# Design review: a minibinder for a gammaproteobacterial metal-binding protein

Target, a metal-binding protein from Gammaproteobacteria: MNIRIKAWIFIGLISSYTTQSMAEVSMTVYKTPSCGCCQKWVDHLTENGIQTNVIALSDLAPIKSKHGVQGRYRSCHTGLVATEYSEGKHYIFEGHIPAKYVEAFLANPPAGAFGLSVPGMPVGSPGMEVGDRLDYYQVLQLNEDGSSSVYAHVNQ

Starting binder: PLSPEEQEFDEAMRQWMDNLLQQLQEMLRDQQNGDPSASEQAADLEQLRENMRQFQDFMEYYKDRYRQ

A model of the two together, with the target as the first chain:
């Protein structure tokens, strides 16, 4: 007479994998109403998982001056991402910066940096695609002390 | 009708002209506010000249390609 003790596996493994919500990056992008290349850059960001809030203004100089974007670093649009200190501090993304460098900067901001810039509108940068032409350009790191340094070389 | 690449060229030209005008307007507004120093103004003008040179190079490239 076999008495078998059934070990019921009462392992209710509710591994509550609490999927931690990752904070989504949201960028406020200032552009003029008719800037098509600015909109193409916005589309590039959203295709790469960066959410955007677009604000159209006829004059961007006040926003750029407020955030310390000197004229030599300026482009047609200005992106802002709130820092962990949301009270008036932002990381600045000026111009046609490839999304991968925006993401890299936000993941590990260099000490003393407040943002990135691609001055002007280099051909082949995101939003400035013209045929298959790819011009060399630099992504500049903008520092709080007013200096800049090369963050990345593109099409070198 | 324009080819797709010719349409991209025409659009890029308009965007560059608008951006150069925007840069000039922003520089003039900052000057009226007394914001940049003389050395900063010189650096800003040099970048504007570089942007204009890049635009001229782009125009010459595409004129040669499409002027035939």
């Amino acid at each position: 007479m076999n008495i078998r003790i059934k070990a019921w596996i009462f392992i209710g493994l509710i591994s509550s994998y609490t999927t931690q919500s990752m904070a989504e990056v949201s960028m406020t992008v200032y552009k003029t109403p008719s800037c098509g290349c600015c909109q193409k850059w916005v589309d590039h960001l959203t295709e790469n998982g960066i959410q955007t809030n677009v604000i159209a203004l006829s004059d961007l100089a006040p926003i750029k001056s407020k955030h310390g974007v000197q004229g030599r670093y300026r482009s047609c649009h200005t992106g802002l991402v709130a820092t962990e200190y949301s009270e008036g501090k932002h990381y600045i993304f000026e111009g046609h910066i490839p999304a991968k460098y925006v993401e890299a900067f936000l993941a590990n901001p260099p000490a003393g940096a407040f943002g990135l810039s691609v001055p002007g509108m280099p051909v082949g940068s995101p939003g400035m695609e013209v045929g298959d032409r790819l011009d060399y350009y630099q992504v500049l790191q903008l520092n709080e002390d007013g200096s800049s340094s090369v963050y990345a070389h593109v099409n070198q | 009708p324009l080819s797709p690449e010719e349409q991209e060229f025409d659009e890029a030209m308009r965007q560059w002209m608008d951006n150069l005008l925007q840069q000039l307007q922003e520089m003039l507004r900052d000057q009226q506010n007394g914001d940049p120093s003389a050395s900063e103004q010189a650096a800003d003008l040099e970048q504007l000249r570089e942007n204009m040179r890049q635009f001229q190079d782009f125009m010459e490239y595409y004129k040669d390609r499409y002027r035939q």

All structures, and all verdicts on whether a replacement helped binding, hurt it or left it alone, were computed rather than measured.

## Around target Arg72 and Cys76

The first variant made the replacement Q47D in the binder's second helix, where Gln47 rested against target Arg72. It was predicted to bind worse than the starting baseline. Asp47 still touched the arginine but formed no salt bridge, so it may have brought a charge to the interface with little return.

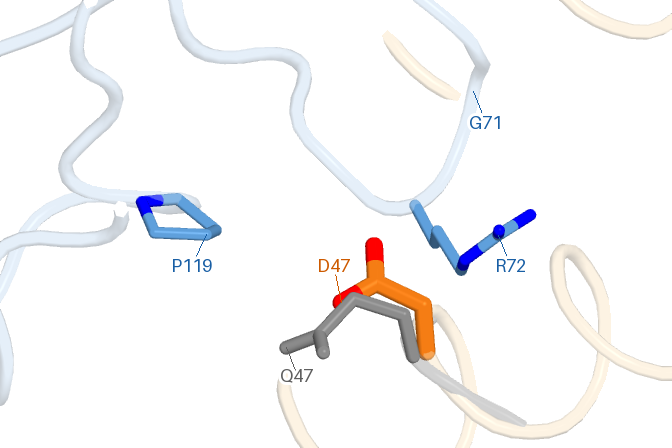
Q47D beside target Gly71, Arg72 and Pro119, with the old side chain gray, the new one orange and target residues blue. The close-ups each come from a single predicted structure, whose polar contacts are dashed; a bond that most other predictions lack is treated as absent in the text.

Next, Q47L was combined with F9H in the first helix, where Phe9 only grazed target Val130. The modelled interaction became much weaker. Leu47 stayed against target Arg72, and His9 met target Val130. These contacts did not explain the drop, and neither replacement could be blamed alone.

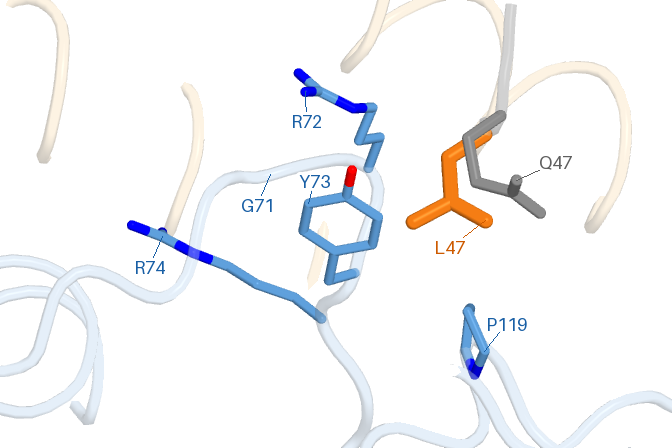
Q47L near target Gly71, Arg72 and Arg74.

N19F replaced a first-helix asparagine that touched target Cys76 and Met121 and hydrogen-bonded to that cysteine's backbone. This variant was expected to be a stronger binder and became the baseline. Phe19 gave up the hydrogen bond but lay across target Ser75, Cys76, Gly120 and Met121. A broad ring probably buried this shallow-sided patch of small and sulfur-containing residues better than a short amide.

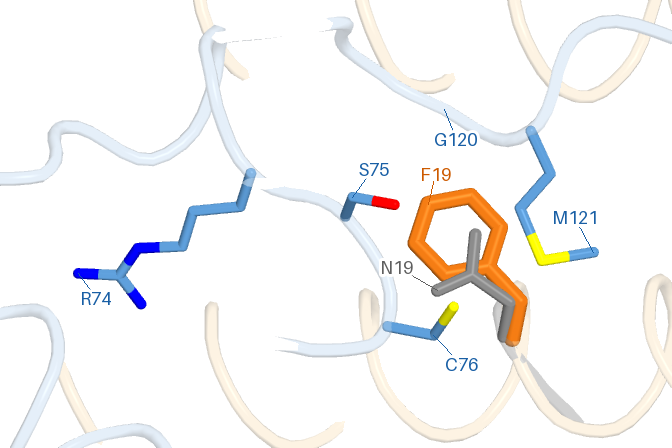
N19F among target Ser75, Cys76, Gly120 and Met121.

F9L and D44L came together. In the baseline, Phe9 touched target Val130, while Asp44, in the second helix, met target Gly71 and hydrogen-bonded to the backbone of target Arg72. By the model, the variant was far less likely to bind. Both leucines kept the packing, but Leu44 could not make the hydrogen bond, and binder Gln15 and Gln22 also lost backbone bonds. The missing polar anchor at 44 may have contributed.

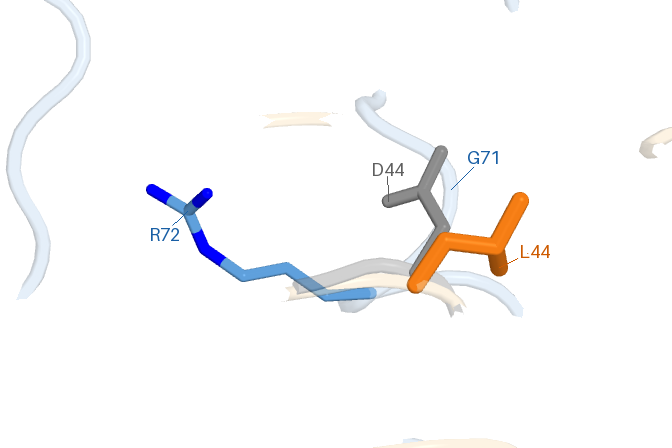
D44L beside target Gly71 and Arg72.

F19Y added a hydroxyl to the ring over target Cys76 and Met121, while D35E lengthened a binder loop residue with no steady target contact. Predicted binding was about the same, and the baseline stayed. Tyr19 kept the ring's contacts and hydrogen-bonded to the backbone of target Arg74, and Glu35 bonded to target Ser65. Extra hydrogen bonds may merely have replaced bonds to water.

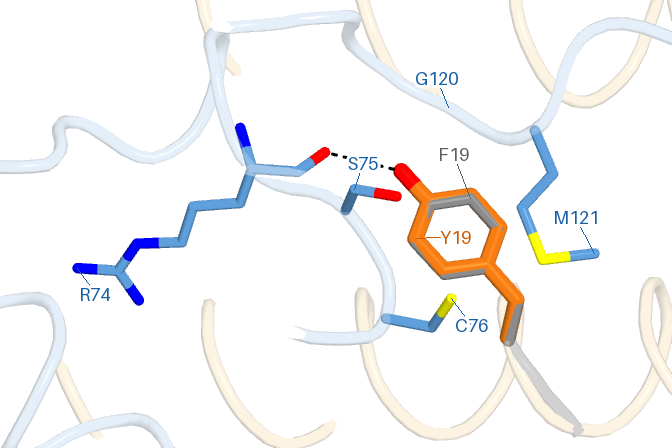
F19Y with target Arg74, Cys76, Gly120 and Met121.

## Along the first helix and the loop

A12L enlarged an alanine that brushed target Met128 and Val130, and Q22N shortened a glutamine bonded to the backbone of target Cys76. The modelled interaction held steady. Leu12 settled against both hydrophobic residues, whereas Asn22 lost steady contact. A gain may have offset a loss, or neither mattered much.

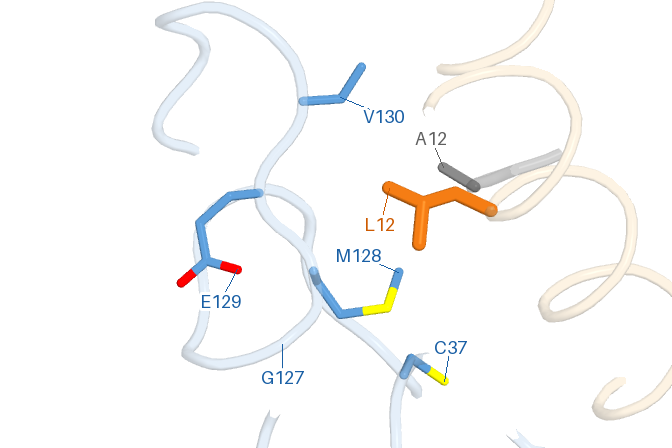
A12L near target Met128, Glu129 and Val130.

D35Y altered the non-contacting loop residue, and D44P replaced the aspartate bonded to target Arg72. The pair was predicted to bind far worse. Neither new residue held a target contact. As with leucine, the backbone bond from position 44 was gone, and proline may also have distorted the helix.

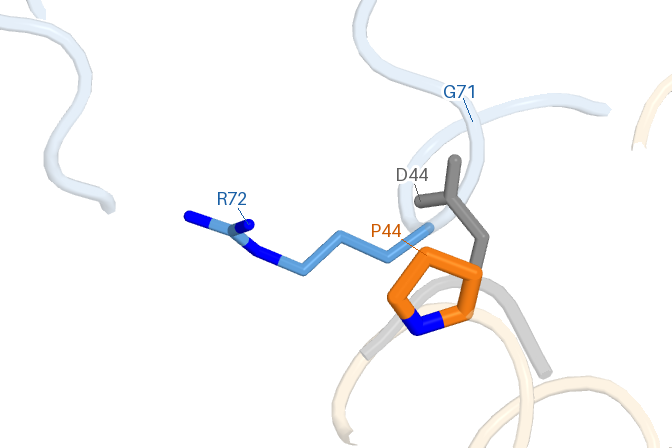
D44P beside target Gly71 and Arg72.

F19Y returned at the patch around target Cys76, now with E26D. Binder Glu26 had touched target Ala61 and formed salt bridges with target Lys64 and Arg74. The variant was about as likely to bind as the baseline, by the model. Tyr19 bonded to the backbones of target Arg74 and Gly120, while Asp26 lost both bridges and sat near the like-charged target Asp59. Either the bridges were worth little or tyrosine compensated.

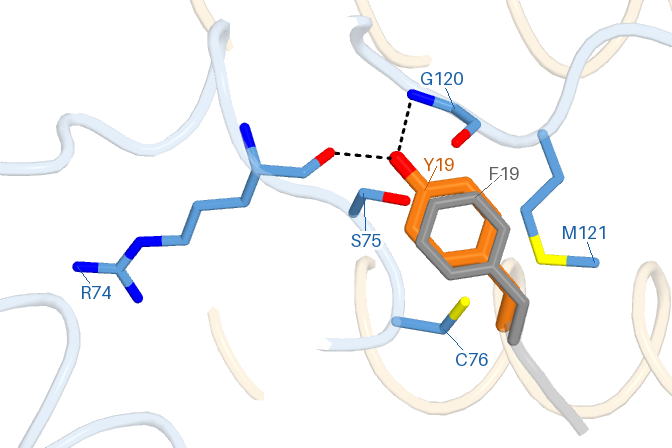
F19Y with target Arg74, Ser75, Cys76, Gly120 and Met121.

Q15L removed a glutamine bonded to the backbones of target Gly36 and Cys37, and F19S removed the ring over target Cys76 and its neighbours. The result was expected to be a much weaker binder. Leu15 touched only target Cys37, and Ser19 only target Met121. The shrunken coverage fitted a preference for a ring at 19, though the lost hydrogen bonds could also have counted.

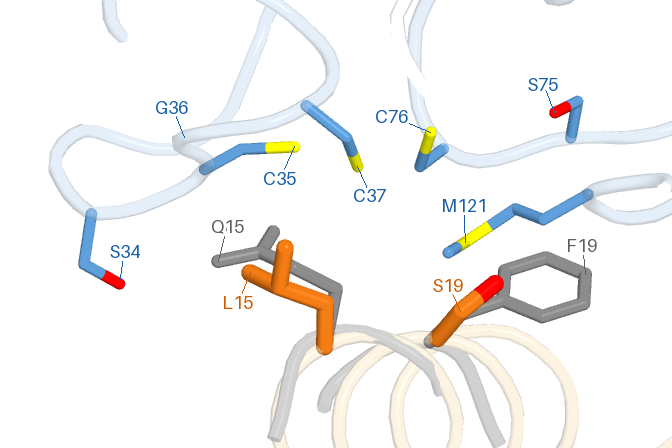
Q15L and F19S near target Gly36, Cys37, Cys76 and Met121.

## Second-helix contacts and the target's 121–133 loop

E40A and Y61V trimmed the second helix, where Glu40 skimmed target Gln70 and Arg72, and Tyr61 leaned on target Arg133. The modelled interaction weakened. Ala40 had no steady contact, while Val61 still reached the arginine. An aromatic face may suit arginine's flat, charged end better, or the acid at 40 may have supplied useful attraction.

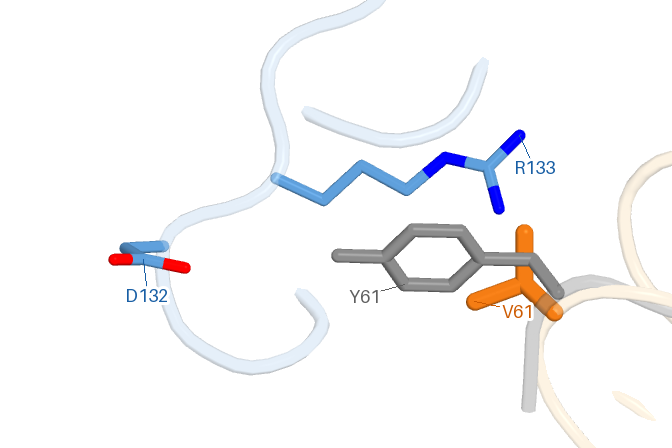
Y61V beside target Asp132 and Arg133.

A43S added a hydroxyl to a second-helix alanine at the fringe of target Arg72. Predicted binding did not shift appreciably, so alanine stayed. Ser43 met the arginine without a hydrogen bond, suggesting that either small residue fitted.

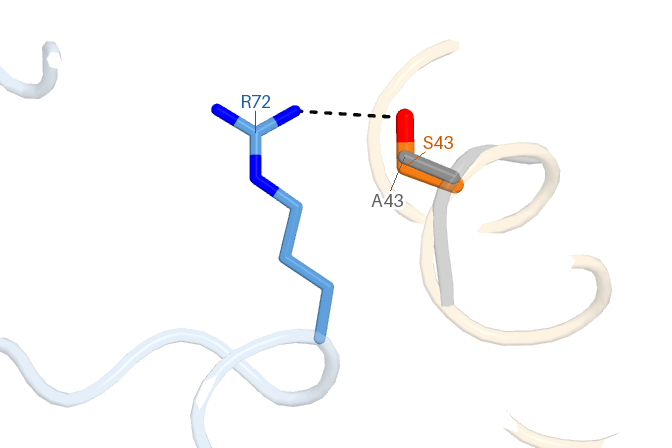
A43S next to target Arg72.

W16L shrank a first-helix tryptophan lying against target Met121 and Met128. It was expected to bind about as well as the baseline and was not kept. Leu16 reached both methionines, so a moderate hydrophobic side chain apparently sufficed.

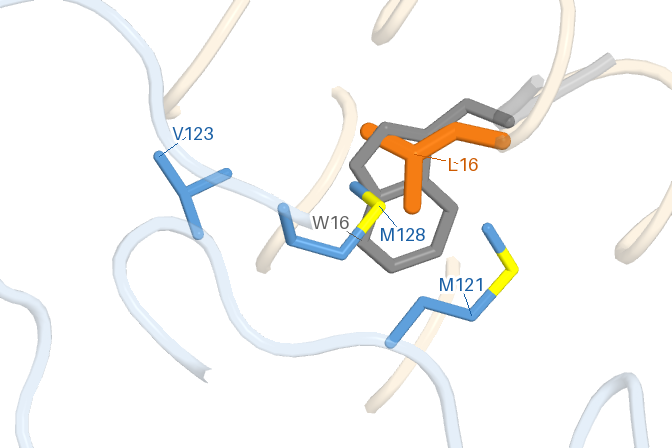
W16L with target Met121, Val123 and Met128.

E8L and F9L replaced neighbours that both touched target Val130, with Glu8 also bonded to the backbone of target Gly131. By the model, this variant was less likely to bind. Leu9 kept its contact, but Leu8 lost the bond and only brushed target Lys40 and Glu129. Either could have been responsible, although every replacement of Phe9 so far had accompanied a decline.

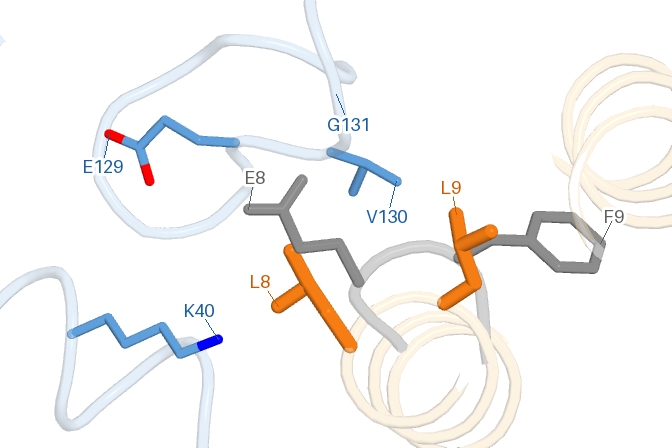
E8L and F9L near target Lys40, Glu129, Val130 and Gly131.

## Polar contacts and the surface near target Val130

D30E lengthened a first-helix aspartate that hydrogen-bonded to target Ser65 and formed a salt bridge with target Arg74. It came with D57Y, at a second-helix aspartate that scarcely reached target Arg133. The variant was predicted to bind worse. Glu30 kept the bridge but lost the serine bond, and Tyr57 remained marginal. The shorter acid may have fitted better at 30, though removing a negative charge near target Arg133 could also have hurt.

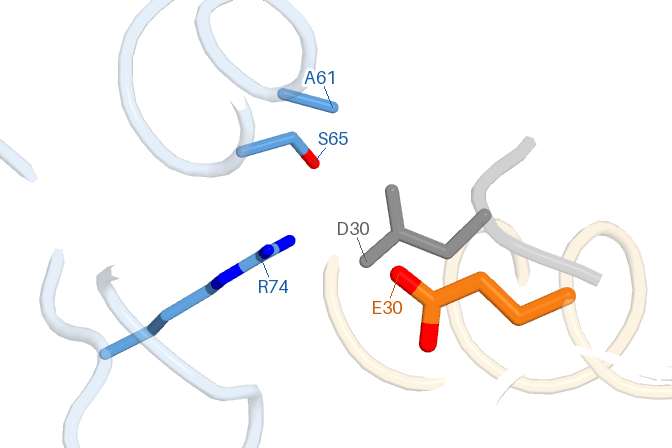
D30E with target Ala61, Ser65 and Arg74.

D35V changed the loop residue that lacked target contacts, and F58L replaced a second-helix ring touching target Val123 and Val130. The modelled interaction grew stronger, and both replacements entered the baseline. Val35 made no steady contact, and Leu58 kept only target Val123. Elsewhere, binder Trp16 gained a bond to the backbone of target Met121, and binder Phe19 reached target Arg74. Both contacts had also appeared in unimproved variants, so they did not explain the gain, and credit could not be divided.

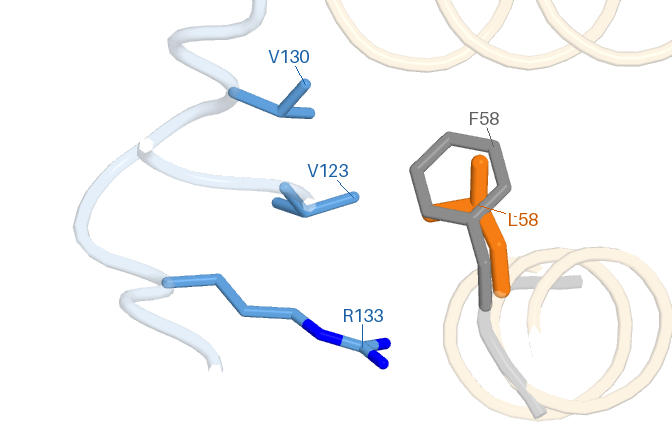
F58L among target Val123, Val130 and Arg133.

E8M replaced the glutamate bonded to the backbone of target Gly131. Predicted binding was essentially level with the new baseline, which stayed. Met8 lost the bond and only skirted target Glu129, Val130 and Gly131. That bond therefore seemed dispensable, pointing more suspicion at F9L in the earlier E8L pairing.

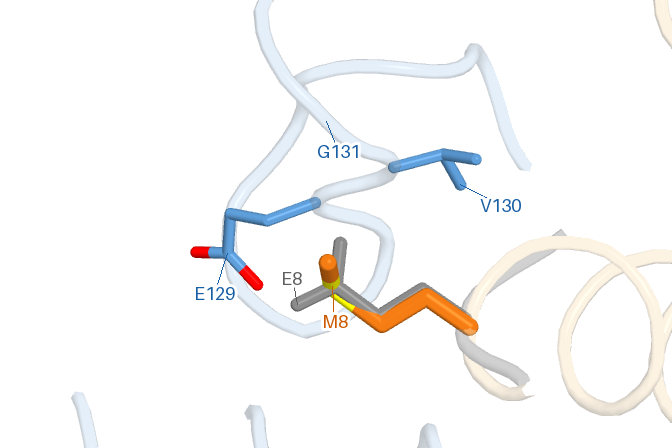
E8M near target Glu129, Val130 and Gly131.

A12I enlarged the alanine touching target Val130. By the model, it was neither more nor less likely to bind, and it was not kept. Ile12 also reached target Met128, as leucine had, so this site seemed to accept hydrophobic bulk without rewarding it.

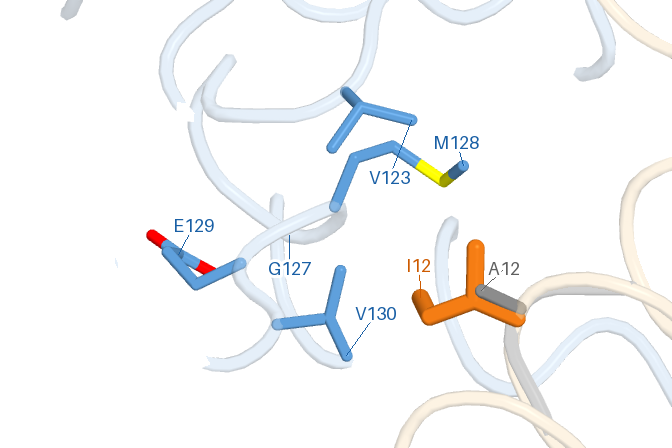
A12I with target Val123, Met128 and Val130.

## The resulting design

The best design carried N19F, D35V and F58L. It was predicted to bind far better than the start, with a confidently modelled interface.

Final binder: PLSPEEQEFDEAMRQWMDFLLQQLQEMLRDQQNGVPSASEQAADLEQLRENMRQFQDLMEYYKDRYRQ

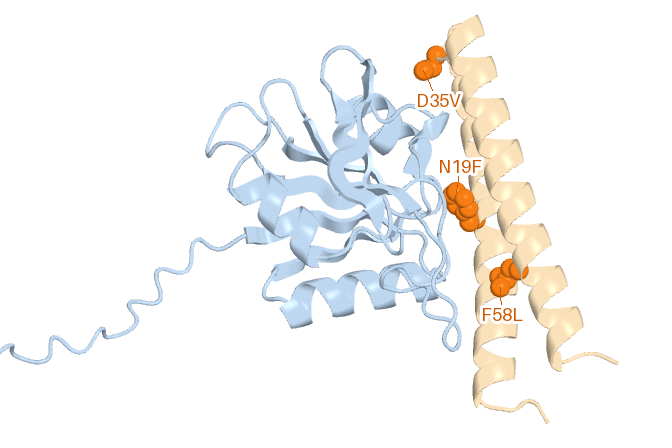
The final complex, with the target pale blue, the binder pale orange and side chains differing from the start as orange spheres.

## What the target wants

The predictions most clearly favored an aromatic ring at binder position 19, covering target Ser75, Cys76, Gly120 and Met121. Phenylalanine was the only replacement to improve predicted binding alone, and tyrosine appeared comparable. At binder position 16, either tryptophan or leucine served against the target's methionines. Leu58, facing target Val123, was favored together with loop Val35.

Around target Arg72, the predictions favored keeping binder Gln47 and the backbone-bonding Asp44. Paired variants also argued, less directly, for binder Phe9 by target Val130, Gln15 by target Cys37, Asp30 by target Ser65 and Arg74, and Tyr61 by target Arg133. Binder positions 8, 12 and 43 tolerated the replacements tried.

The choices to avoid, by these predictions, were aspartate at binder position 47 and, on paired evidence, leucine or proline at 44, serine at 19, and histidine or leucine at 9. Added hydrogen bonds or bulk did not reliably strengthen the modelled interaction.